Engineer: The target is a polymerase nucleotidyl transferase domain-containing protein from Bacteroidota: MSKKEQILQLIKKVVDKNAPDSEVYLYGSQARGNAKKLSDWDLLILLNSANVSFDFETKFMDEFYELELKTGEIFSPLIYSKNDWNSNYSITPLYENIQKEGIRLK

The starting binder is an antibody Fv: VH: QITLKESGPTLVKPTQTLTLTCTVSGFSLTEYGVNWIRQPPGKALEWLGVIYDEGETPYNAAFMSRLTITKDNSKNQVVLTMNNMDPVDTATYYCARGLGVFYPNVLEYWGQGTLVTVSS VL: DIQMTQSPSSLSASVGDRVTITCKASQDIEFKLAWYQQKPGKAPKLLIYDAKQRHTGVPDRFSGSGYGTDFTFTISSLQPEDIATYFCQQSFRGLATFGQGTKLEIK

How does it sit?

Analyst: Every structure and binding effect here is inferred by computation, not observed. Numbering is sequential along each chain; H: and L: mark the binder's heavy and light chains, and unprefixed residues are the target's.

In CDR-H3, H:Phe102 nestles among Lys4, Leu8, Leu26, Trp41 and Ile103. Beside it, H:Val101 meets Lys4, H:Tyr103 meets Ile103 and H:Pro104 meets Glu5. In CDR-H2, H:Tyr52 lies against Met1 and Ser2, H:Glu54 touches Lys3, and H:Glu56 hydrogen-bonds to the Met1 backbone. L:Glu30 forms a salt bridge with Lys12, while L:Lys52 sits near Arg104.

Engineer: The first trial is L:Arg93→Leu. What happens?

Analyst: Predicted affinity is higher, and this variant becomes the incumbent, the design that further replacements build on. In CDR-L3, arginine only grazes Met1 and Gln9, whereas leucine settles against both. A compact, nonpolar side chain probably suits the methionine better than a charged one.

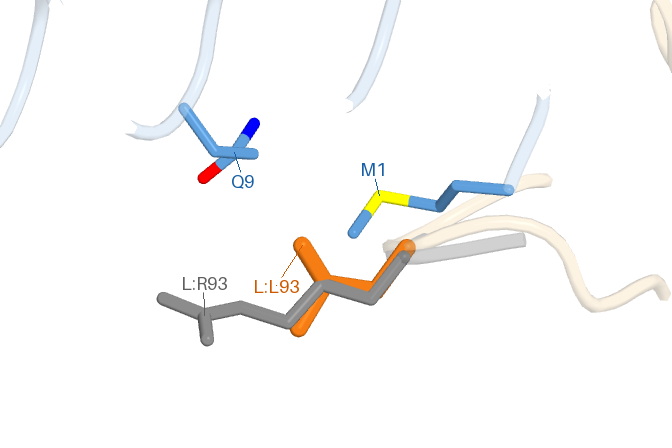
L:Arg93→Leu beside Met1 and Gln9, with the old side chain gray, the new one orange and target residues blue. Throughout, dashed lines are the polar contacts of just the one model drawn; the text counts only contacts that most of the models share.

Engineer: What about H:Phe102→Tyr/H:Pro104→Asp?

Analyst: Predicted affinity is far lower, so the incumbent stays. Neither new residue can be placed reliably. Tyrosine would bring a hydroxyl into phenylalanine's largely hydrophobic pocket, and aspartate would put negative charge where proline meets Glu5. Either could be responsible.

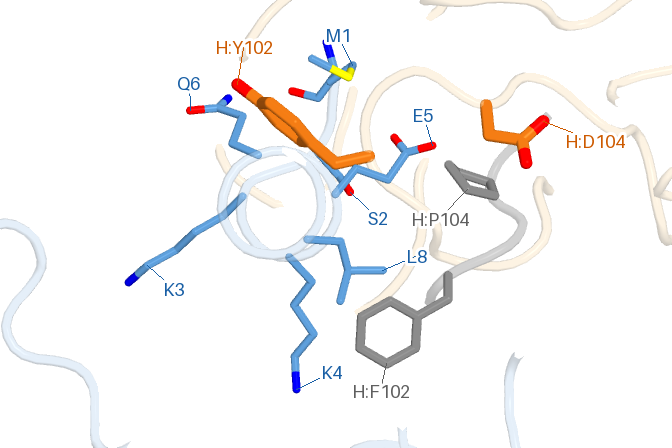
H:Phe102→Tyr/H:Pro104→Asp overlaid on the earlier pose, near Lys4, Glu5 and Leu8.

Engineer: And H:Phe102→Gln alone?

Analyst: That gives far lower predicted affinity and is dropped. Glutamine has no dependable modelled position, but a flexible polar amide is presumably a poor substitute for an aromatic ring against Leu8, Leu26, Trp41 and Ile103.

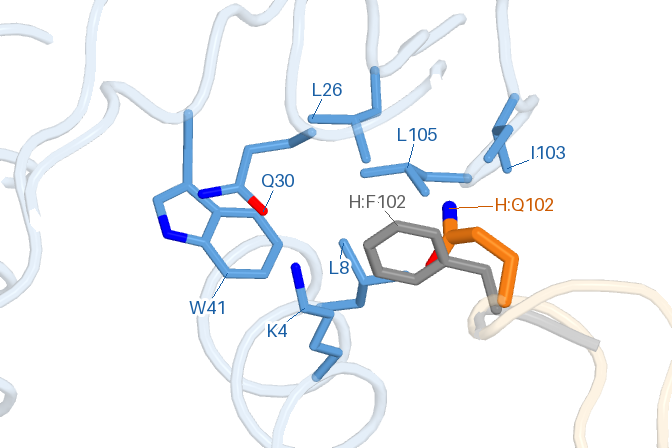
H:Phe102→Gln overlaid on the earlier pose, among Leu8, Leu26, Trp41 and Ile103.

Engineer: How does L:Lys52→Asp/L:Gln53→Arg fare?

Analyst: The pair has higher predicted affinity and joins the incumbent. In CDR-L2, lysine holds a positive charge near Arg104; aspartate removes that likely repulsion without making a lasting contact itself. Glutamine has no steady partner, whereas arginine hydrogen-bonds to the backbone of Lys100 and Gly102. Both changes look helpful, but the trial cannot divide the credit.

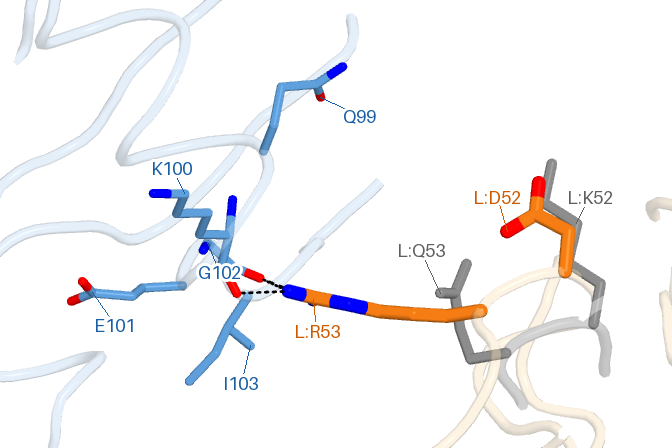
L:Lys52→Asp/L:Gln53→Arg beside the target segment from Gln99 to Ile103.

Engineer: What does H:Phe102→Asp do?

Analyst: It leaves predicted affinity far lower than the incumbent's. The new geometry is uncertain. Aspartate is too short to reproduce the ring's packing, and stripping water from its charge to enter a nonpolar pocket is probably costly.

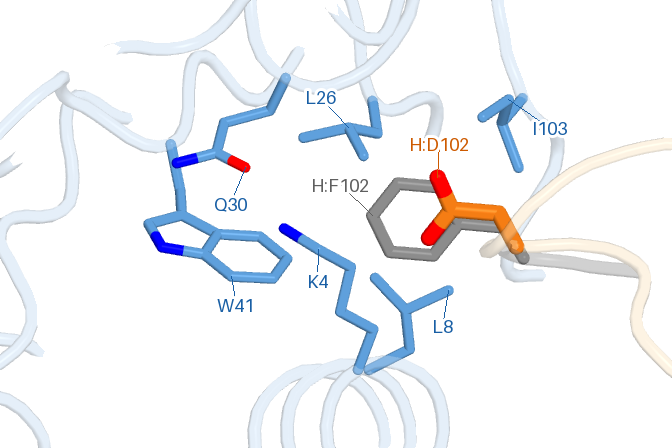
H:Phe102→Asp overlaid on the earlier pose, with Lys4, Leu8, Leu26 and Trp41.

Engineer: And L:Arg53→Lys?

Analyst: Predicted affinity is about the same, and the incumbent keeps arginine. Lysine gives up the backbone bonds to Lys100 and Gly102, while elsewhere H:Asp53 comes against Ser2. Either that compensates or those bonds contribute little, which cautions against crediting arginine alone for the earlier pair's gain.

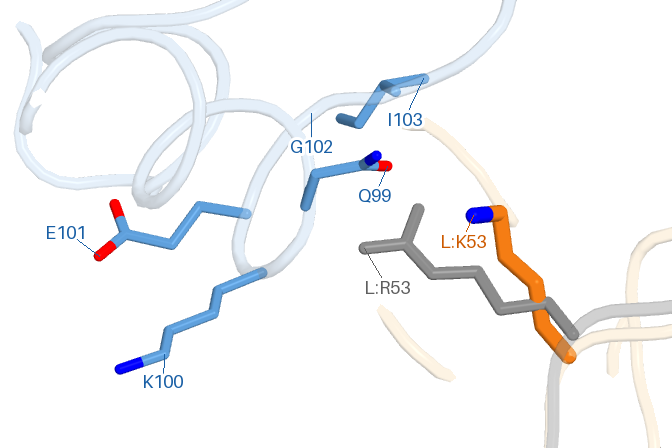
L:Arg53→Lys near Gln99, Lys100 and Gly102.

Engineer: What comes of H:Tyr52→Arg?

Analyst: Far lower predicted affinity, so tyrosine stays. Arginine trades the ring's packing against Met1 and Ser2 for a salt bridge with Glu5. Meanwhile H:Glu54 leaves Lys3, and both H:Val101 and H:Phe102 lose Lys4. The new charge pair apparently cannot repay a loosened fit along the target's N-terminus.

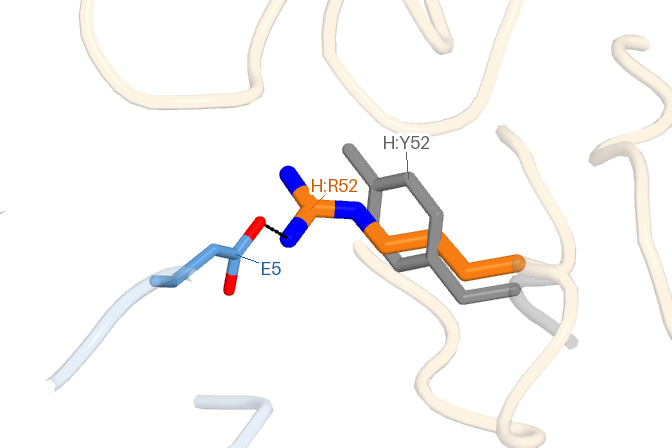
H:Tyr52→Arg beside Glu5, with the old binder overlaid on the new pose.

Engineer: How about L:Phe31→Arg?

Analyst: Predicted affinity is lower, and the replacement is not kept. In the incumbent, this CDR-L1 ring lies along the strand residues Arg104, Leu105 and Lys106. Arginine retains only Arg104, whose charge probably repels it. L:Arg53 also loses its bond to Lys100. New heavy-chain contacts with Ser2, Lys3 and Gln30 do not appear to make up the difference.

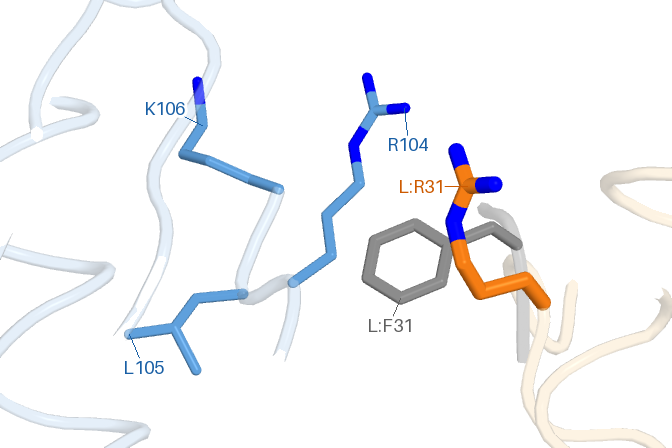
L:Phe31→Arg alongside Arg104, Leu105 and Lys106.

Engineer: What happens with H:Tyr103→Val?

Analyst: The variant's predicted affinity is far lower, leaving the incumbent in place. Tyrosine rests against Ile103, while valine's placement is unresolved. Being hydrophobic is seemingly not enough here; the short, branched side chain may lack the ring's reach.

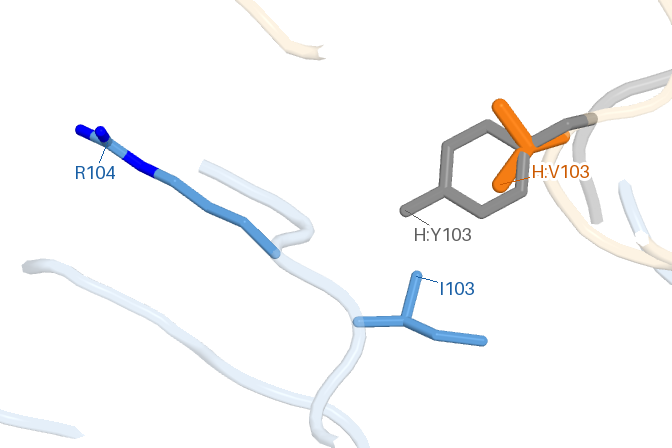
H:Tyr103→Val near Ile103 and Arg104.

Engineer: And H:Asn105→His/L:Leu93→Met?

Analyst: Predicted affinity is higher, and both are carried forward. In CDR-H3, histidine merely brushes Glu5, as asparagine does. Methionine fits against Met1 and Gln9, where leucine's contact looks marginal in this comparison. Elsewhere, H:Tyr52 takes over from H:Glu56 in bonding to the Met1 backbone, and H:Glu54 gains a bond to the Lys3 backbone. Methionine's flexible reach may help, but neither replacement is tested alone.

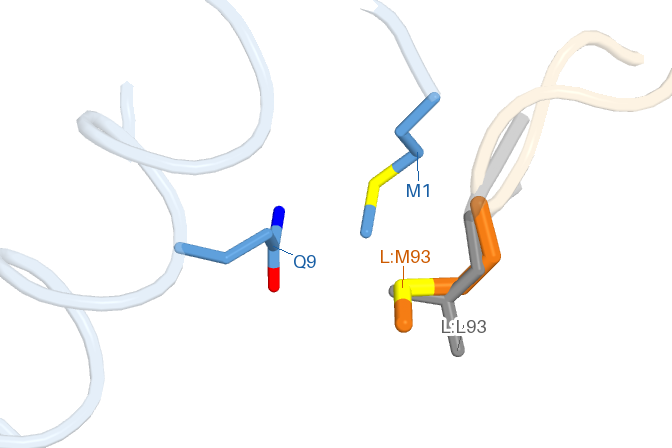
L:Leu93→Met beside Met1 and Gln9.

Engineer: How does H:Phe102→Glu compare?

Analyst: It comes out far lower in predicted affinity and is set aside. No trustworthy pose emerges. Glutamate is longer than aspartate but likely faces the same difficulty, offering a charge where the leucines and Trp41 favor a nonpolar surface.

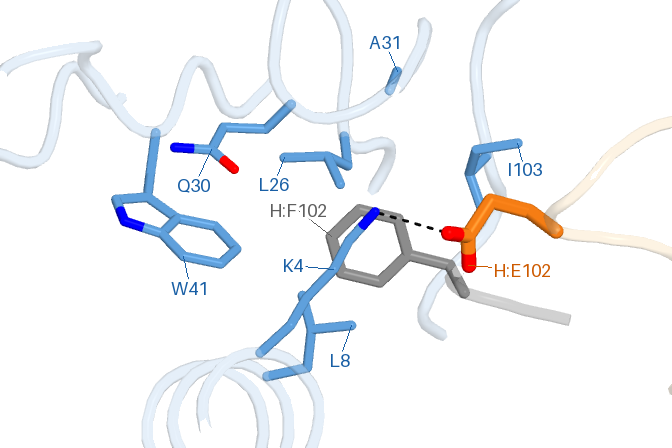
H:Phe102→Glu among Leu8, Leu26, Trp41 and Ile103.

Engineer: What about H:Phe102→Ala/L:Gly94→Tyr?

Analyst: Together they give far lower predicted affinity, and neither is kept. Their positions cannot be modelled with confidence. Alanine would leave the ring's pocket mostly empty, while tyrosine adds bulk to CDR-L3 where glycine just skims Met1. Losing phenylalanine could suffice, given the other trials, so the tyrosine's own effect is unknown.

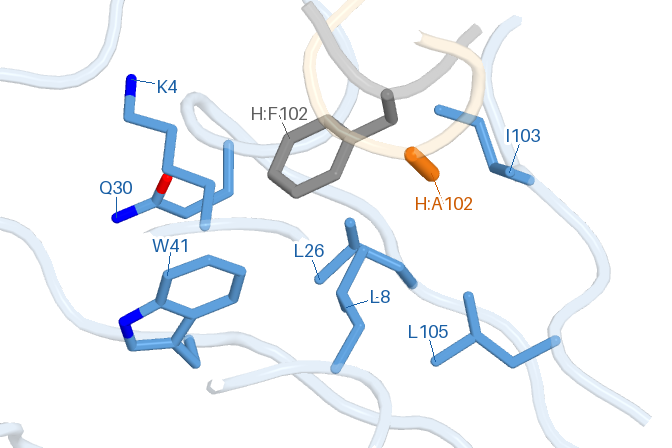
H:Phe102→Ala with Leu8, Leu26, Trp41 and Ile103.

Engineer: And H:Tyr52→Lys/H:Tyr103→Trp?

Analyst: Predicted affinity is far lower, so the incumbent holds. Tryptophan preserves the contact with Ile103, but lysine abandons Met1 and Ser2 for a salt bridge with Glu5. H:Glu54 loses Lys3 and H:Val101 loses Lys4. Although H:Glu56 regains the Met1 backbone, both it and H:Glu54 now sit near the like-charged Glu5. The resemblance to H:Tyr52→Arg points toward lysine as a cause, without clearing tryptophan.

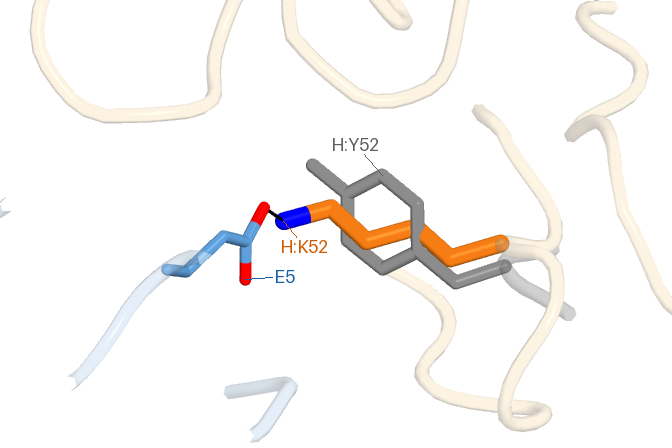
H:Tyr52→Lys beside Glu5, with the old binder overlaid on the new pose.

Engineer: What does H:Tyr52→Phe give?

Analyst: Lower predicted affinity, and tyrosine is retained. The ring still covers Met1 and Ser2, but without the hydroxyl its bond to the Met1 backbone disappears, and H:Glu56 takes that role. H:Glu54 loses its bond to Lys3, and L:Met93 slips off Met1. The loss is milder than with arginine, suggesting that ring and hydroxyl both contribute.

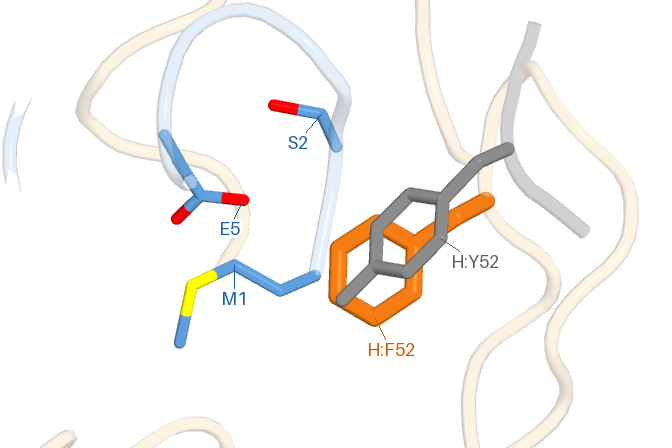
H:Tyr52→Phe near Met1, Ser2 and Glu5.

Engineer: How does L:Phe31→Met/L:Met93→Trp fare?

Analyst: Its predicted affinity is far lower, so both are dropped. L:Met31 keeps Arg104 and Leu105 but loses Lys106. L:Trp93 spreads beyond Met1 and Gln9 onto Glu5 and Leu8, H:Phe102 gains Gln30, and the hydrogen bond from H:Tyr52 moves from Met1 to Glu5. Reduced strand coverage or crowding by tryptophan may be at fault; the contacts alone do not explain so large a drop.

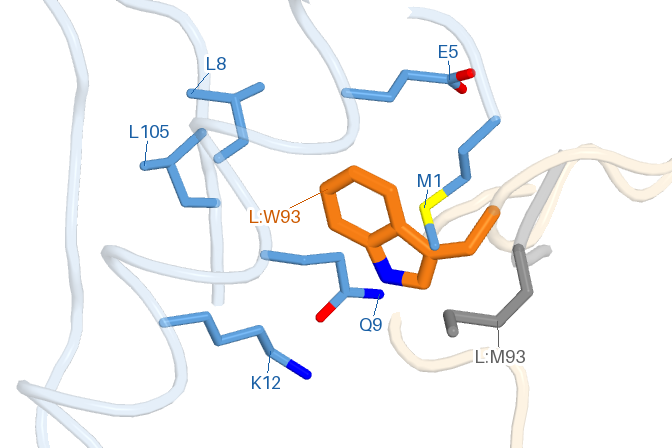
L:Met93→Trp beside Met1, Glu5, Leu8 and Gln9.

Engineer: And H:Val101→Trp?

Analyst: Predicted affinity is lower, and valine stays. Tryptophan keeps the contact with Lys4 and extends to Gly33, Asn34 and Ala35, while H:Phe102 adds Gln30. These extra contacts do not account for the result, though accommodating a large ring might strain the loop.

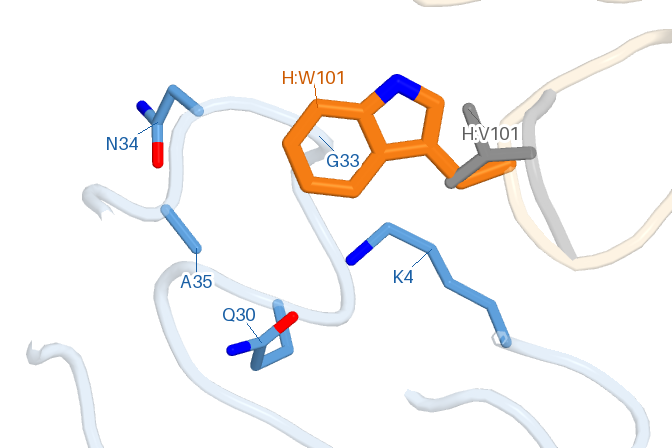
H:Val101→Trp near Lys4, Gly33, Asn34 and Ala35.

Engineer: Which design is best overall?

Analyst: The incumbent carrying H:Asn105→His/L:Lys52→Asp/L:Gln53→Arg/L:Arg93→Met. Its predicted affinity is far higher than the starting design's, and its interface is modelled with confidence. Its sequence is: VH: QITLKESGPTLVKPTQTLTLTCTVSGFSLTEYGVNWIRQPPGKALEWLGVIYDEGETPYNAAFMSRLTITKDNSKNQVVLTMNNMDPVDTATYYCARGLGVFYPHVLEYWGQGTLVTVSS VL: DIQMTQSPSSLSASVGDRVTITCKASQDIEFKLAWYQQKPGKAPKLLIYDADRRHTGVPDRFSGSGYGTDFTFTISSLQPEDIATYFCQQSFMGLATFGQGTKLEIK

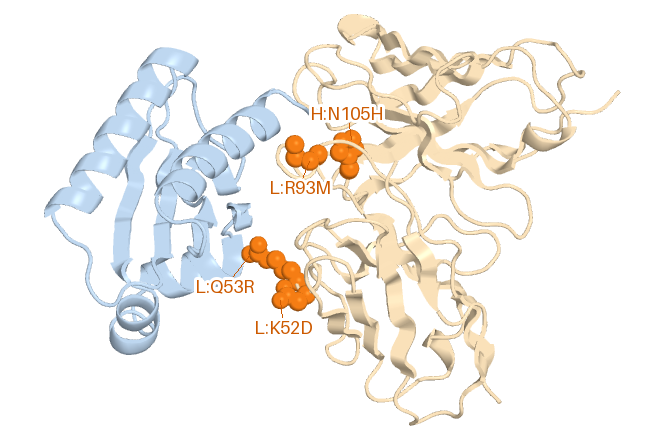
The whole final complex, with the target pale blue, the binder pale orange and side chains that differ from the start as orange spheres.

Engineer: What does this target want from a binder?

Analyst: The predictions favor an aromatic core. H:Phe102 fills the pocket lined by Lys4, Leu8, Leu26, Trp41 and Ile103, and every variant lacking it has far lower predicted affinity. H:Tyr103 supplies a large ring against Ile103, and H:Tyr52 offers both a ring and a hydroxyl to the N-terminus, with H:Glu54 holding the nearby Lys3 backbone. Compact H:Val101 and H:Pro104 rest against the adjoining helix.

On the light chain, they favor phenylalanine at L:31 along Arg104 to Lys106, and a medium-sized nonpolar side chain at L:93 against Met1 and Gln9. L:Glu30 keeps its salt bridge with Lys12, though no trial tests it. L:Asp52 with L:Arg53 avoids a like charge near Arg104 and reaches the backbone of Gln99, Lys100 and Gly102, although lysine serves about as well at L:53.

They disfavor polar or charged residues at H:102, positive charge at H:52 or L:31, valine at H:103 and tryptophan at H:101. A new salt bridge or a wider footprint is no guarantee of higher predicted affinity, especially when it disturbs the existing fit around the target's N-terminus.